# Designing a minibinder against an FCD domain-containing protein

The target is an FCD domain-containing protein from Sphingomonadales, and the sequence used here may be one domain of it.

Target sequence: MSLDQFQRALTDLTASPALCRAVRREPALLSQLYALSPLEQDRLADIAASNGMEANCMIYRANRLAPVALNCPDLCAALGDDLNRLISAYWYAEPTTNVHFLVETERFCQFLEERDDLSPQARKALSREHRKVRDRLAATAAMADRDAFAVARVMPPA

The site is almost entirely helical. It includes a largely nonpolar stretch of the target, running from M58 through A62, L65 and L70 to P73. Charged target residues flank it: R21, R24 and E54 at one end, and D74, E129 and K132 at the other. The binder is a 74-residue miniprotein that lays two helices across this surface.

Starting binder: NKFKGKTKRELFQEFIRKFAQINKQFHKDLKEAFEEEEKSGDNGDKTSKKIDRIFEKFAKEVVKLARDFRKELQ

Folding the sequences together gives this model.
Amino acid sequence: MSLDQFQRALTDLTASPALCRAVRREPALLSQLYALSPLEQDRLADIAASNGMEANCMIYRANRLAPVALNCPDLCAALGDDLNRLISAYWYAEPTTNVHFLVETERFCQFLEERDDLSPQARKALSREHRKVRDRLAATAAMADRDAFAVARVMPPA
Amino acid sequence: NKFKGKTKRELFQEFIRKFAQINKQFHKDLKEAFEEEEKSGDNGDKTSKKIDRIFEKFAKEVVKLARDFRKELQ
Repeated sequence: MSLDQFQRALTDLTASPALCRAVRREPALLSQLYALSPLEQDRLADIAASNGMEANCMIYRANRLAPVALNCPDLCAALGDDLNRLISAYWYAEPTTNVHFLVETERFCQFLEERDDLSPQARKALSREHRKVRDRLAATAAMADRDAFAVARVMPPA
Repeated sequence: NKFKGKTKRELFQEFIRKFAQINKQFHKDLKEAFEEEEKSGDNGDKTSKKIDRIFEKFAKEVVKLARDFRKELQ
């Protein structure tokens, strides 16, 4: 019995619509990717075959998009038609979400900083928006540190 | 101006209502796309393209809402 492998496979299915579709077409793929008992494979194959699972993947991705769009709307607008491609590449690199919205946004901004396929307008928007995100993260961390005096001296709020 | 008479609370409540509408339409569109796949017996390729378009629409609507909200808070 491989409970860790079962939970790992379920997490991966939730994070990857492509994996869900591949498993629907070829359920035996699960035993190639994970050390599963025959019962565990049958259960995961049934889960992956359900339309509910693929819908959950898309809802999960939508929930990952919302914090980025809310925190960096001008960046997302500047990315334009490239937004969906780039955020999908980010999700492939980072399959699981961070529940802290601002941290998730920072991770996406860092991912974009390392790319060389942004338009000049998008890179300019990225520099501005990423700086705002870093300033907000620094302010939040300093407040949690219970040292408001140090925050006021080093990193005044914007 | 009467536009500057809205409180931040009223603007946020309007934002939440609009975001909920965008989410509801996204869920409805996904449900319809998968129901069409089941009825047609299609493979996954046509459904995958339709799902990508549904997500693109969702993304554009959320970005626009967020930009409008940022402008109203200024």

All structures and outcomes here come from computational prediction of the interface, not from measurement. Each design is made from the best design so far and compared with it.

## The center and edges of the site

The first design carries F58I, in the binder's second helix, where the phenylalanine rests on the target's A62 and L65. Introduce F58I and the predicted result is no real shift in binding. The isoleucine only grazes target A62, while binder V62 picks up target A66. The ring appears dispensable, and the starting design stays in place.

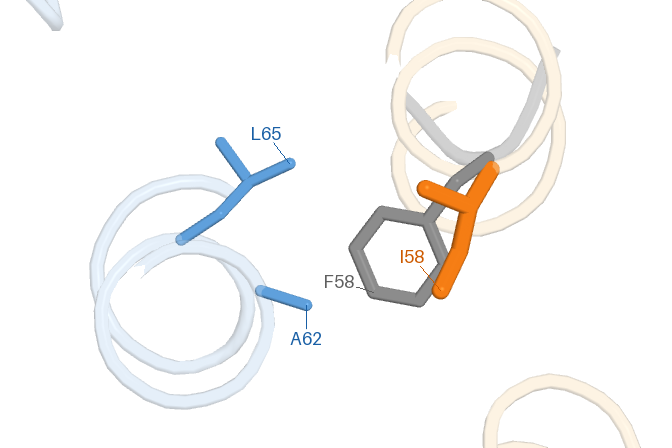
F58I beside target A62 and L65, with the old side chain gray, the new one orange and the target's residues blue. Throughout, dashed lines are the polar contacts of just the one model drawn; the text counts only contacts that most of the models share.

G44S changes a binder loop residue that has no steady contact with the target. In the model, the mutation appears to be neutral. Serine makes no lasting contact either, which probably explains the result, and it is not kept.

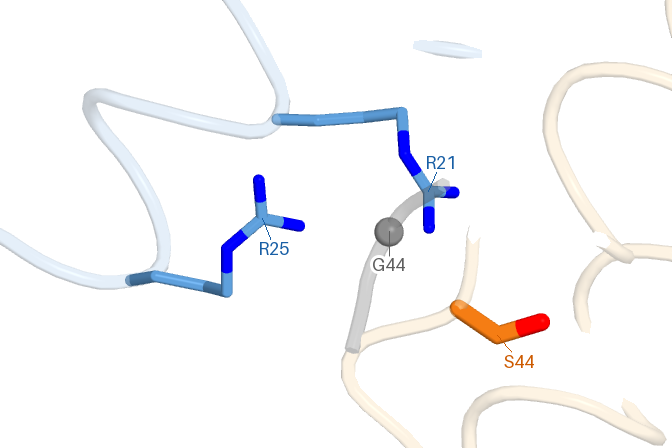
G44S, shown with target R21 and R25.

S48G/R70E alters both ends of the second helix. Binder S48 hydrogen-bonds to target R21. Binder R70 hydrogen-bonds to the backbone of target N71, lies against P73 and forms salt bridges with D74 and E129, though it sits near the positive K132. With the pair in place, modelled binding drops.

Glycine hardly reaches R21, and binder E56 loses target N84. The new glutamate keeps P73 and pairs with K132, but gives up the arginine's polar contacts and puts a negative charge beside D74. Either mutation could be responsible, and both are discarded.

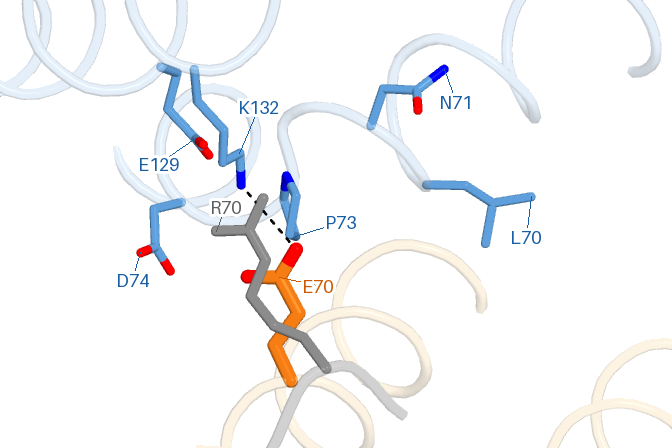
R70E among target L70, N71, P73, D74, E129 and K132.

In H27I/E56S, the binder's H27, in the first helix, starts against target I59, and its E56 against target N84. For this pair, predicted binding is steady. The isoleucine has no stable partner, the serine only brushes N84, and binder S48 loses its bond to target R21. These contacts seem to contribute little, and the starting design remains the best design so far.

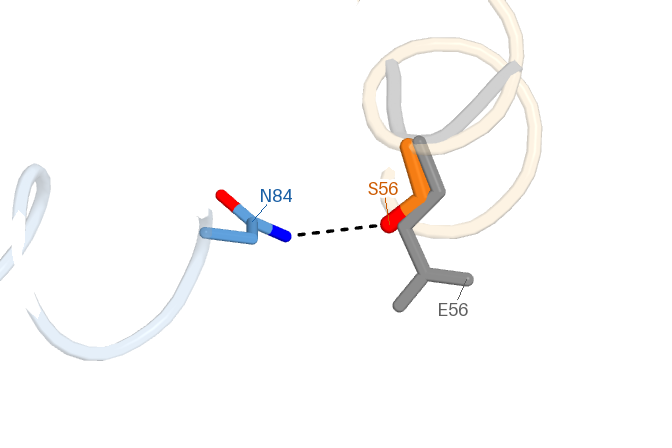
E56S next to target N84.

## Around the target's M58

F55T replaces a binder ring nestled among the target's M58, R61, A62, L65, N84 and W91. If F55T is introduced, binding is expected to weaken sharply. The model cannot place this binder with confidence, so its contacts are unknown. A short, polar threonine probably cannot fill the space the ring occupies, and the mutation is rejected.

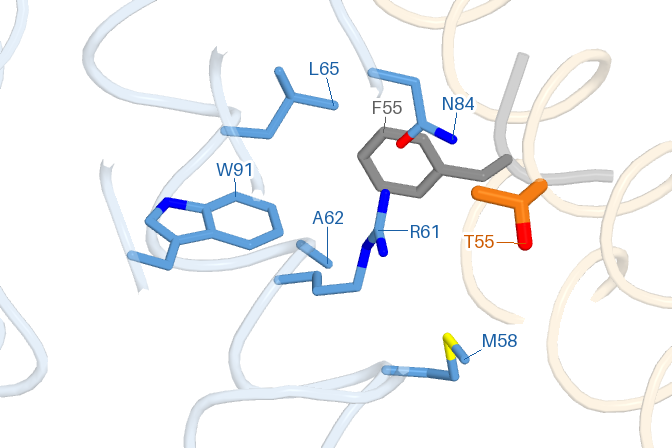
F55T with target M58, R61, A62, L65, N84 and W91.

One helical turn away, I51F changes a binder residue that touches only target M58. Introduce I51F and the result is a predicted improvement in binding. The ring spreads over the target's E54, A55 and M58. Binder F34 shifts from target E54 and A55 to G52, binder L30 gains target I59, and binder S48 adds a hydrogen bond to target E54. The larger side chain likely covers more of the target helix, and I51F is carried forward.

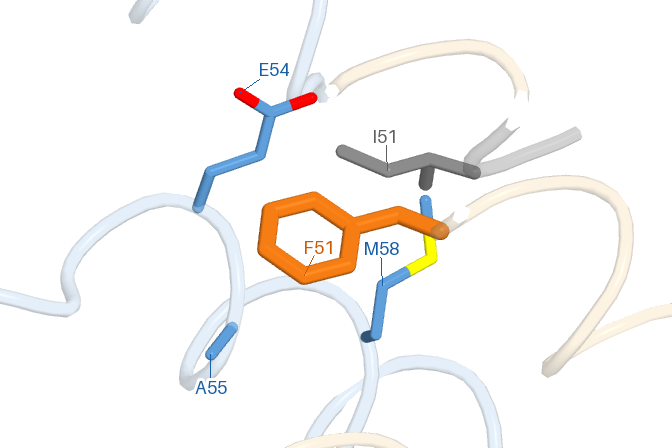
I51F against target E54, A55 and M58.

F55Y/R70P adds a hydroxyl to the binder's ring near target M58 and replaces the arginine that bridges target D74 and E129. In the model, the pair appears to compromise binding severely. The tyrosine keeps the ring's contacts except W91, but the proline has no steady contact at all. New contacts appear elsewhere, including a salt bridge from binder K71 to target D74, without rescuing the design. Proline removes a charge and tends to disrupt helices, making it the likelier cause, although this design cannot separate the two. Neither is kept.

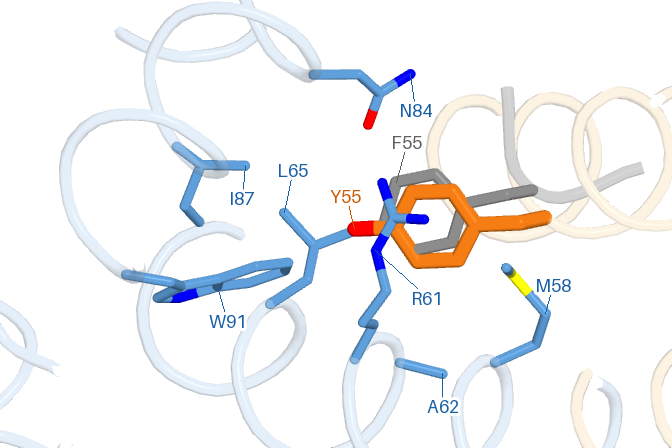
F55Y with target M58, R61, A62, L65, N84, I87 and W91.

## Along the binder's second helix

V63I/R70S enlarges a binder valine that rests on target C76 and A77, and shortens the arginine reaching to target N71, D74 and E129. With these two mutations, modelled binding falls steeply. Isoleucine keeps the valine's partners, whereas serine merely skims target P73. The loss of the arginine's polar network is the likely cause, and the pair is set aside.

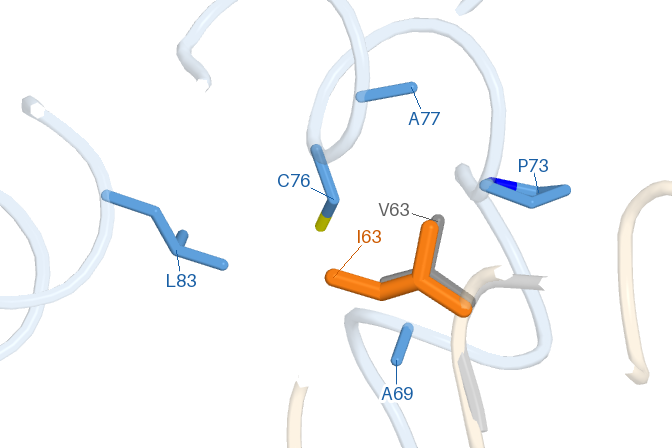
V63I with target A69, P73, C76, A77 and L83.

S48N/V63I combines the same change over target C76 and A77 with a mutation of binder S48, which hydrogen-bonds to target R21 and E54. For this pair, predicted binding is higher. Asparagine keeps the bond to R21 but not E54, and isoleucine extends its packing to target P73, though a few contacts elsewhere slip. The gain cannot be assigned to either mutation, but it strengthens the suspicion that R70S harmed the previous design. Both are carried forward.

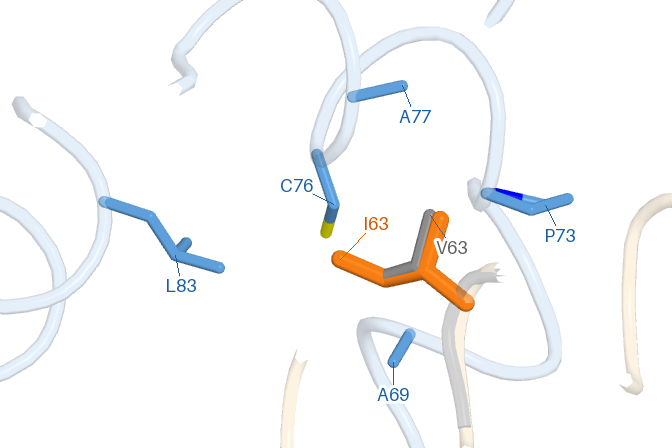
V63I beside target A69, P73, C76, A77 and L83.

N48G removes the binder side chain that now hydrogen-bonds to target R21. If it is introduced, binding is expected to weaken. Glycine makes only glancing contact with target R21 and E54, and its flexibility may also loosen this end of the helix. The asparagine stays.

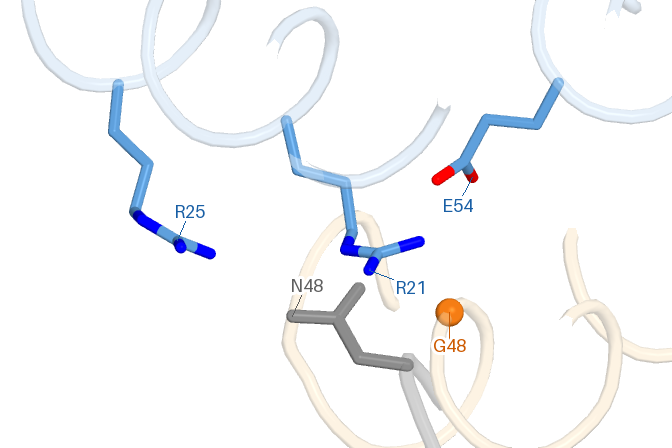
N48G near target R21, R25 and E54.

A66D changes a binder alanine that sits against the target's L70 and P73. Introduce A66D and the prediction is a large decline in binding. No reliable bound arrangement emerges, so the reason can only be inferred: aspartate would push extra bulk and an unpaired charge into a close, nonpolar contact. The alanine is retained.

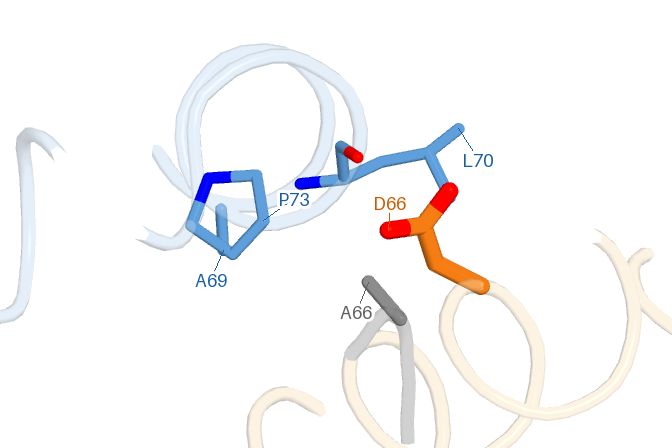
A66D with target A69, L70 and P73.

F55Y is next made alone, with the binder's phenylalanine now touching target R61, L65, N84 and W91. In the model, it appears to boost binding. The tyrosine lies on target M58, R61, A62 and L65. Binder F19, L30 and F51 gain target L70, I59 and A55 respectively, while binder N48 loses its hydrogen bond to target R21.

No hydrogen bond from the new hydroxyl is evident, so the benefit may come from how the ring and its neighbors settle. The result also points to proline as the problem in F55Y/R70P, although the background differs. F55Y joins the best design so far.

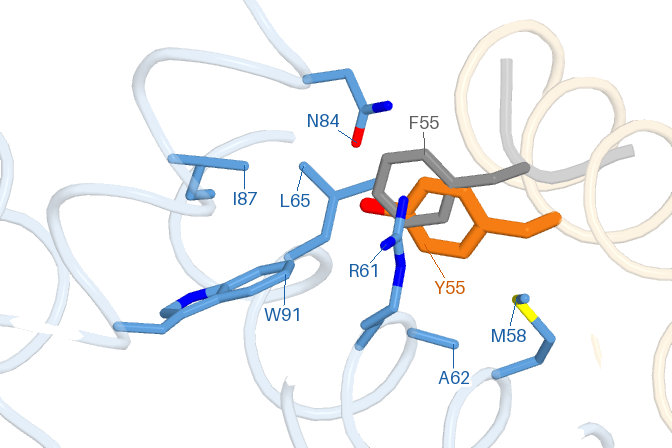
F55Y among target M58, R61, A62, L65, N84, I87 and W91.

N48D puts a charge on the binder residue that now simply leans on target R21. With this mutation, modelled binding drops. Aspartate forms a salt bridge with R21, but also sits near the target's negative E54. Binder Y55 trades target A62 for W91, and binder L30 and F51 lose their recently gained contacts. Repulsion and poorer packing plausibly outweigh the salt bridge, so N48 is kept.

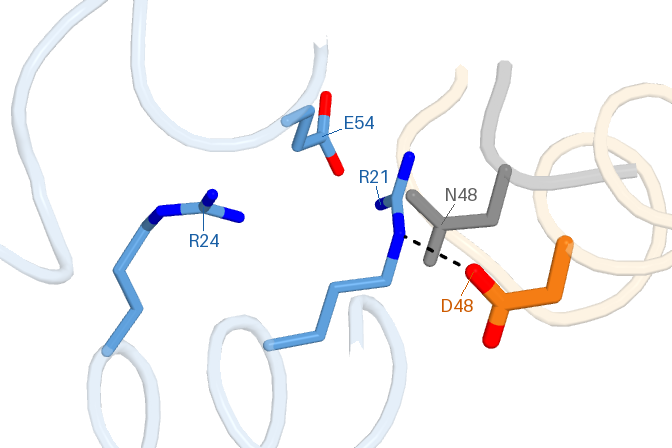
N48D with target R21, R24 and E54.

## Around the target's L70 and R61

A33V/V62A changes a first-helix alanine with no steady target contact and a second-helix valine that rests on target A69 and L70. For this pair, predicted binding is higher. The new valine also stays clear of the target, the new alanine scarcely touches A69 and L70, and binder I63 gains target A69. A smaller residue at 62 may let the helix settle closer, but the contacts do not clearly explain the gain, and neither mutation is tested alone. Both are carried forward.

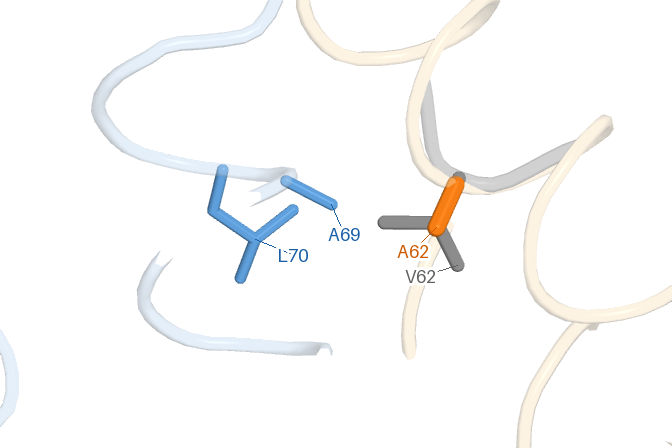
V62A beside target A69 and L70.

F15M replaces a ring in the binder's first helix that touches target L70. If it is introduced, binding is expected to stay about the same. Methionine makes no steady contact, which suggests that the ring adds little here. The best design so far is unchanged.

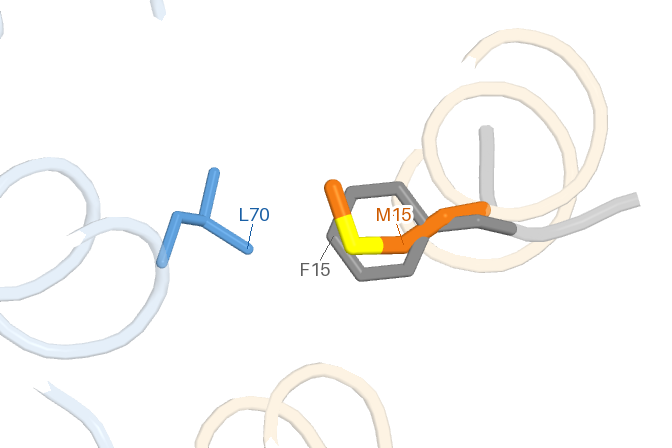
F15M near target L70.

F19H/A66G changes binder F19, which touches target L70, and binder A66, which meets target L70 and P73. Introduce the pair and the predicted result is a large decline in binding. Histidine keeps L70 and reaches target F101, while glycine barely grazes target A69, L70 and P73. Binder Y55 and R67 also lose target A62 and A77 respectively. Glycine may leave a gap and weaken the helix, but a more polar ring at 19 could also contribute. Both are discarded.

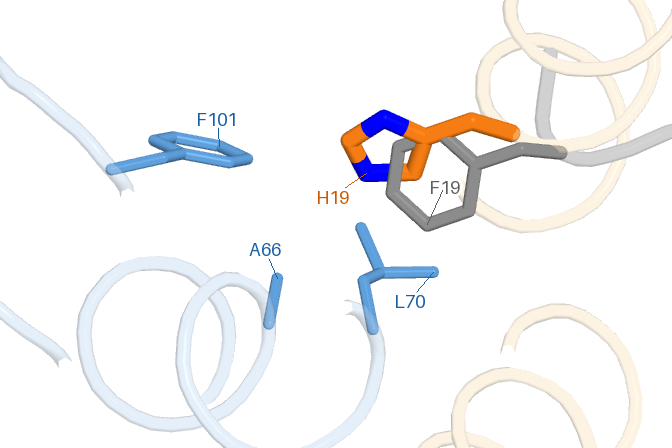
F19H with target A66, L70 and F101.

Y55Q/E56H replaces the binder's tyrosine, lying on target M58, R61, A62 and L65, and its glutamate, now hydrogen-bonded to target N84. In the model, the pair appears to compromise binding severely. Glutamine hydrogen-bonds to R61 and touches target W91 but gives up the ring's packing, and histidine only brushes N84. Since E56S was tolerated in an earlier pair and F55T was not tolerated alone, losing the ring is the likelier cause. The pair is not kept.

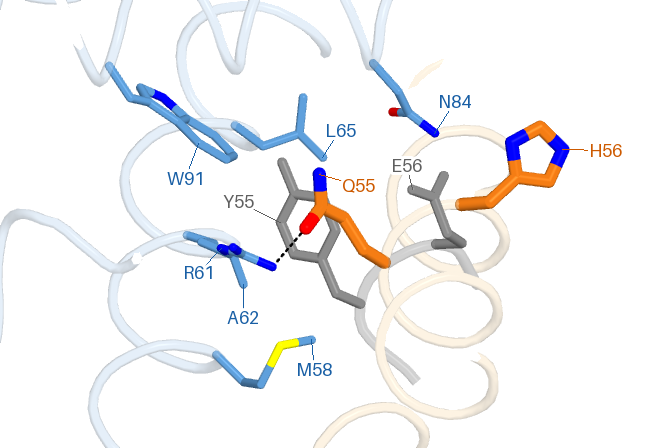
Y55Q/E56H with target M58, R61, A62, L65, N84 and W91.

## The complete interface

The best design overall carries A33V/S48N/I51F/F55Y/V62A/V63I. It is predicted to bind far better than the starting design, and its interface is modelled with confidence.

Final binder: NKFKGKTKRELFQEFIRKFAQINKQFHKDLKEVFEEEEKSGDNGDKTNKKFDRIYEKFAKEAIKLARDFRKELQ

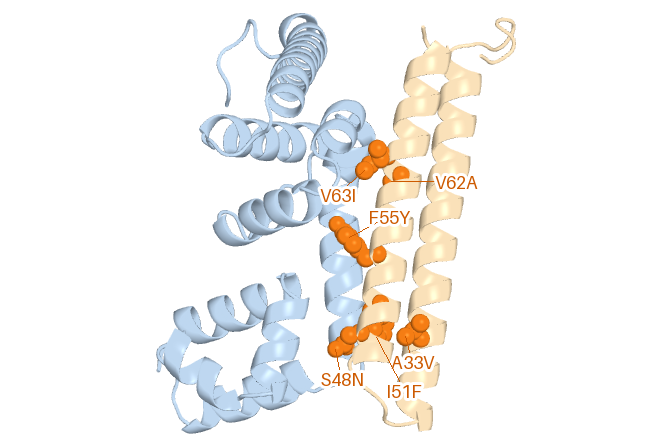
The final complex, with the target pale blue, the binder pale orange and the side chains that differ from the start as orange spheres.

## What the predictions favor

The predictions favor a binder whose second helix carries the key contacts. Aromatic side chains suit the surface around target M58: phenylalanine at binder position 51 and, in the later background, tyrosine over phenylalanine at 55. Binder position 66 favors alanine, small and nonpolar against target L70 and P73. Arginine at binder position 70 suits target D74, E129 and the backbone of N71. Every design replacing it fares worse, although each carries a second mutation.

Near target R21 and E54, binder position 48 favors a neutral asparagine over glycine or aspartate. Isoleucine at 63, alanine at 62 and valine at 33 belong to favored pairs, so their separate contributions are unknown. Binder positions 15, 27, 44, 56 and 58 tolerate at least one substitution with little predicted effect.

The predictions argue against giving up the ring at 55, placing a charge at 66, losing the arginine at 70, or putting glycine or proline at the second helix's contact positions. They also caution against adding a salt bridge that brings a like charge close to the target.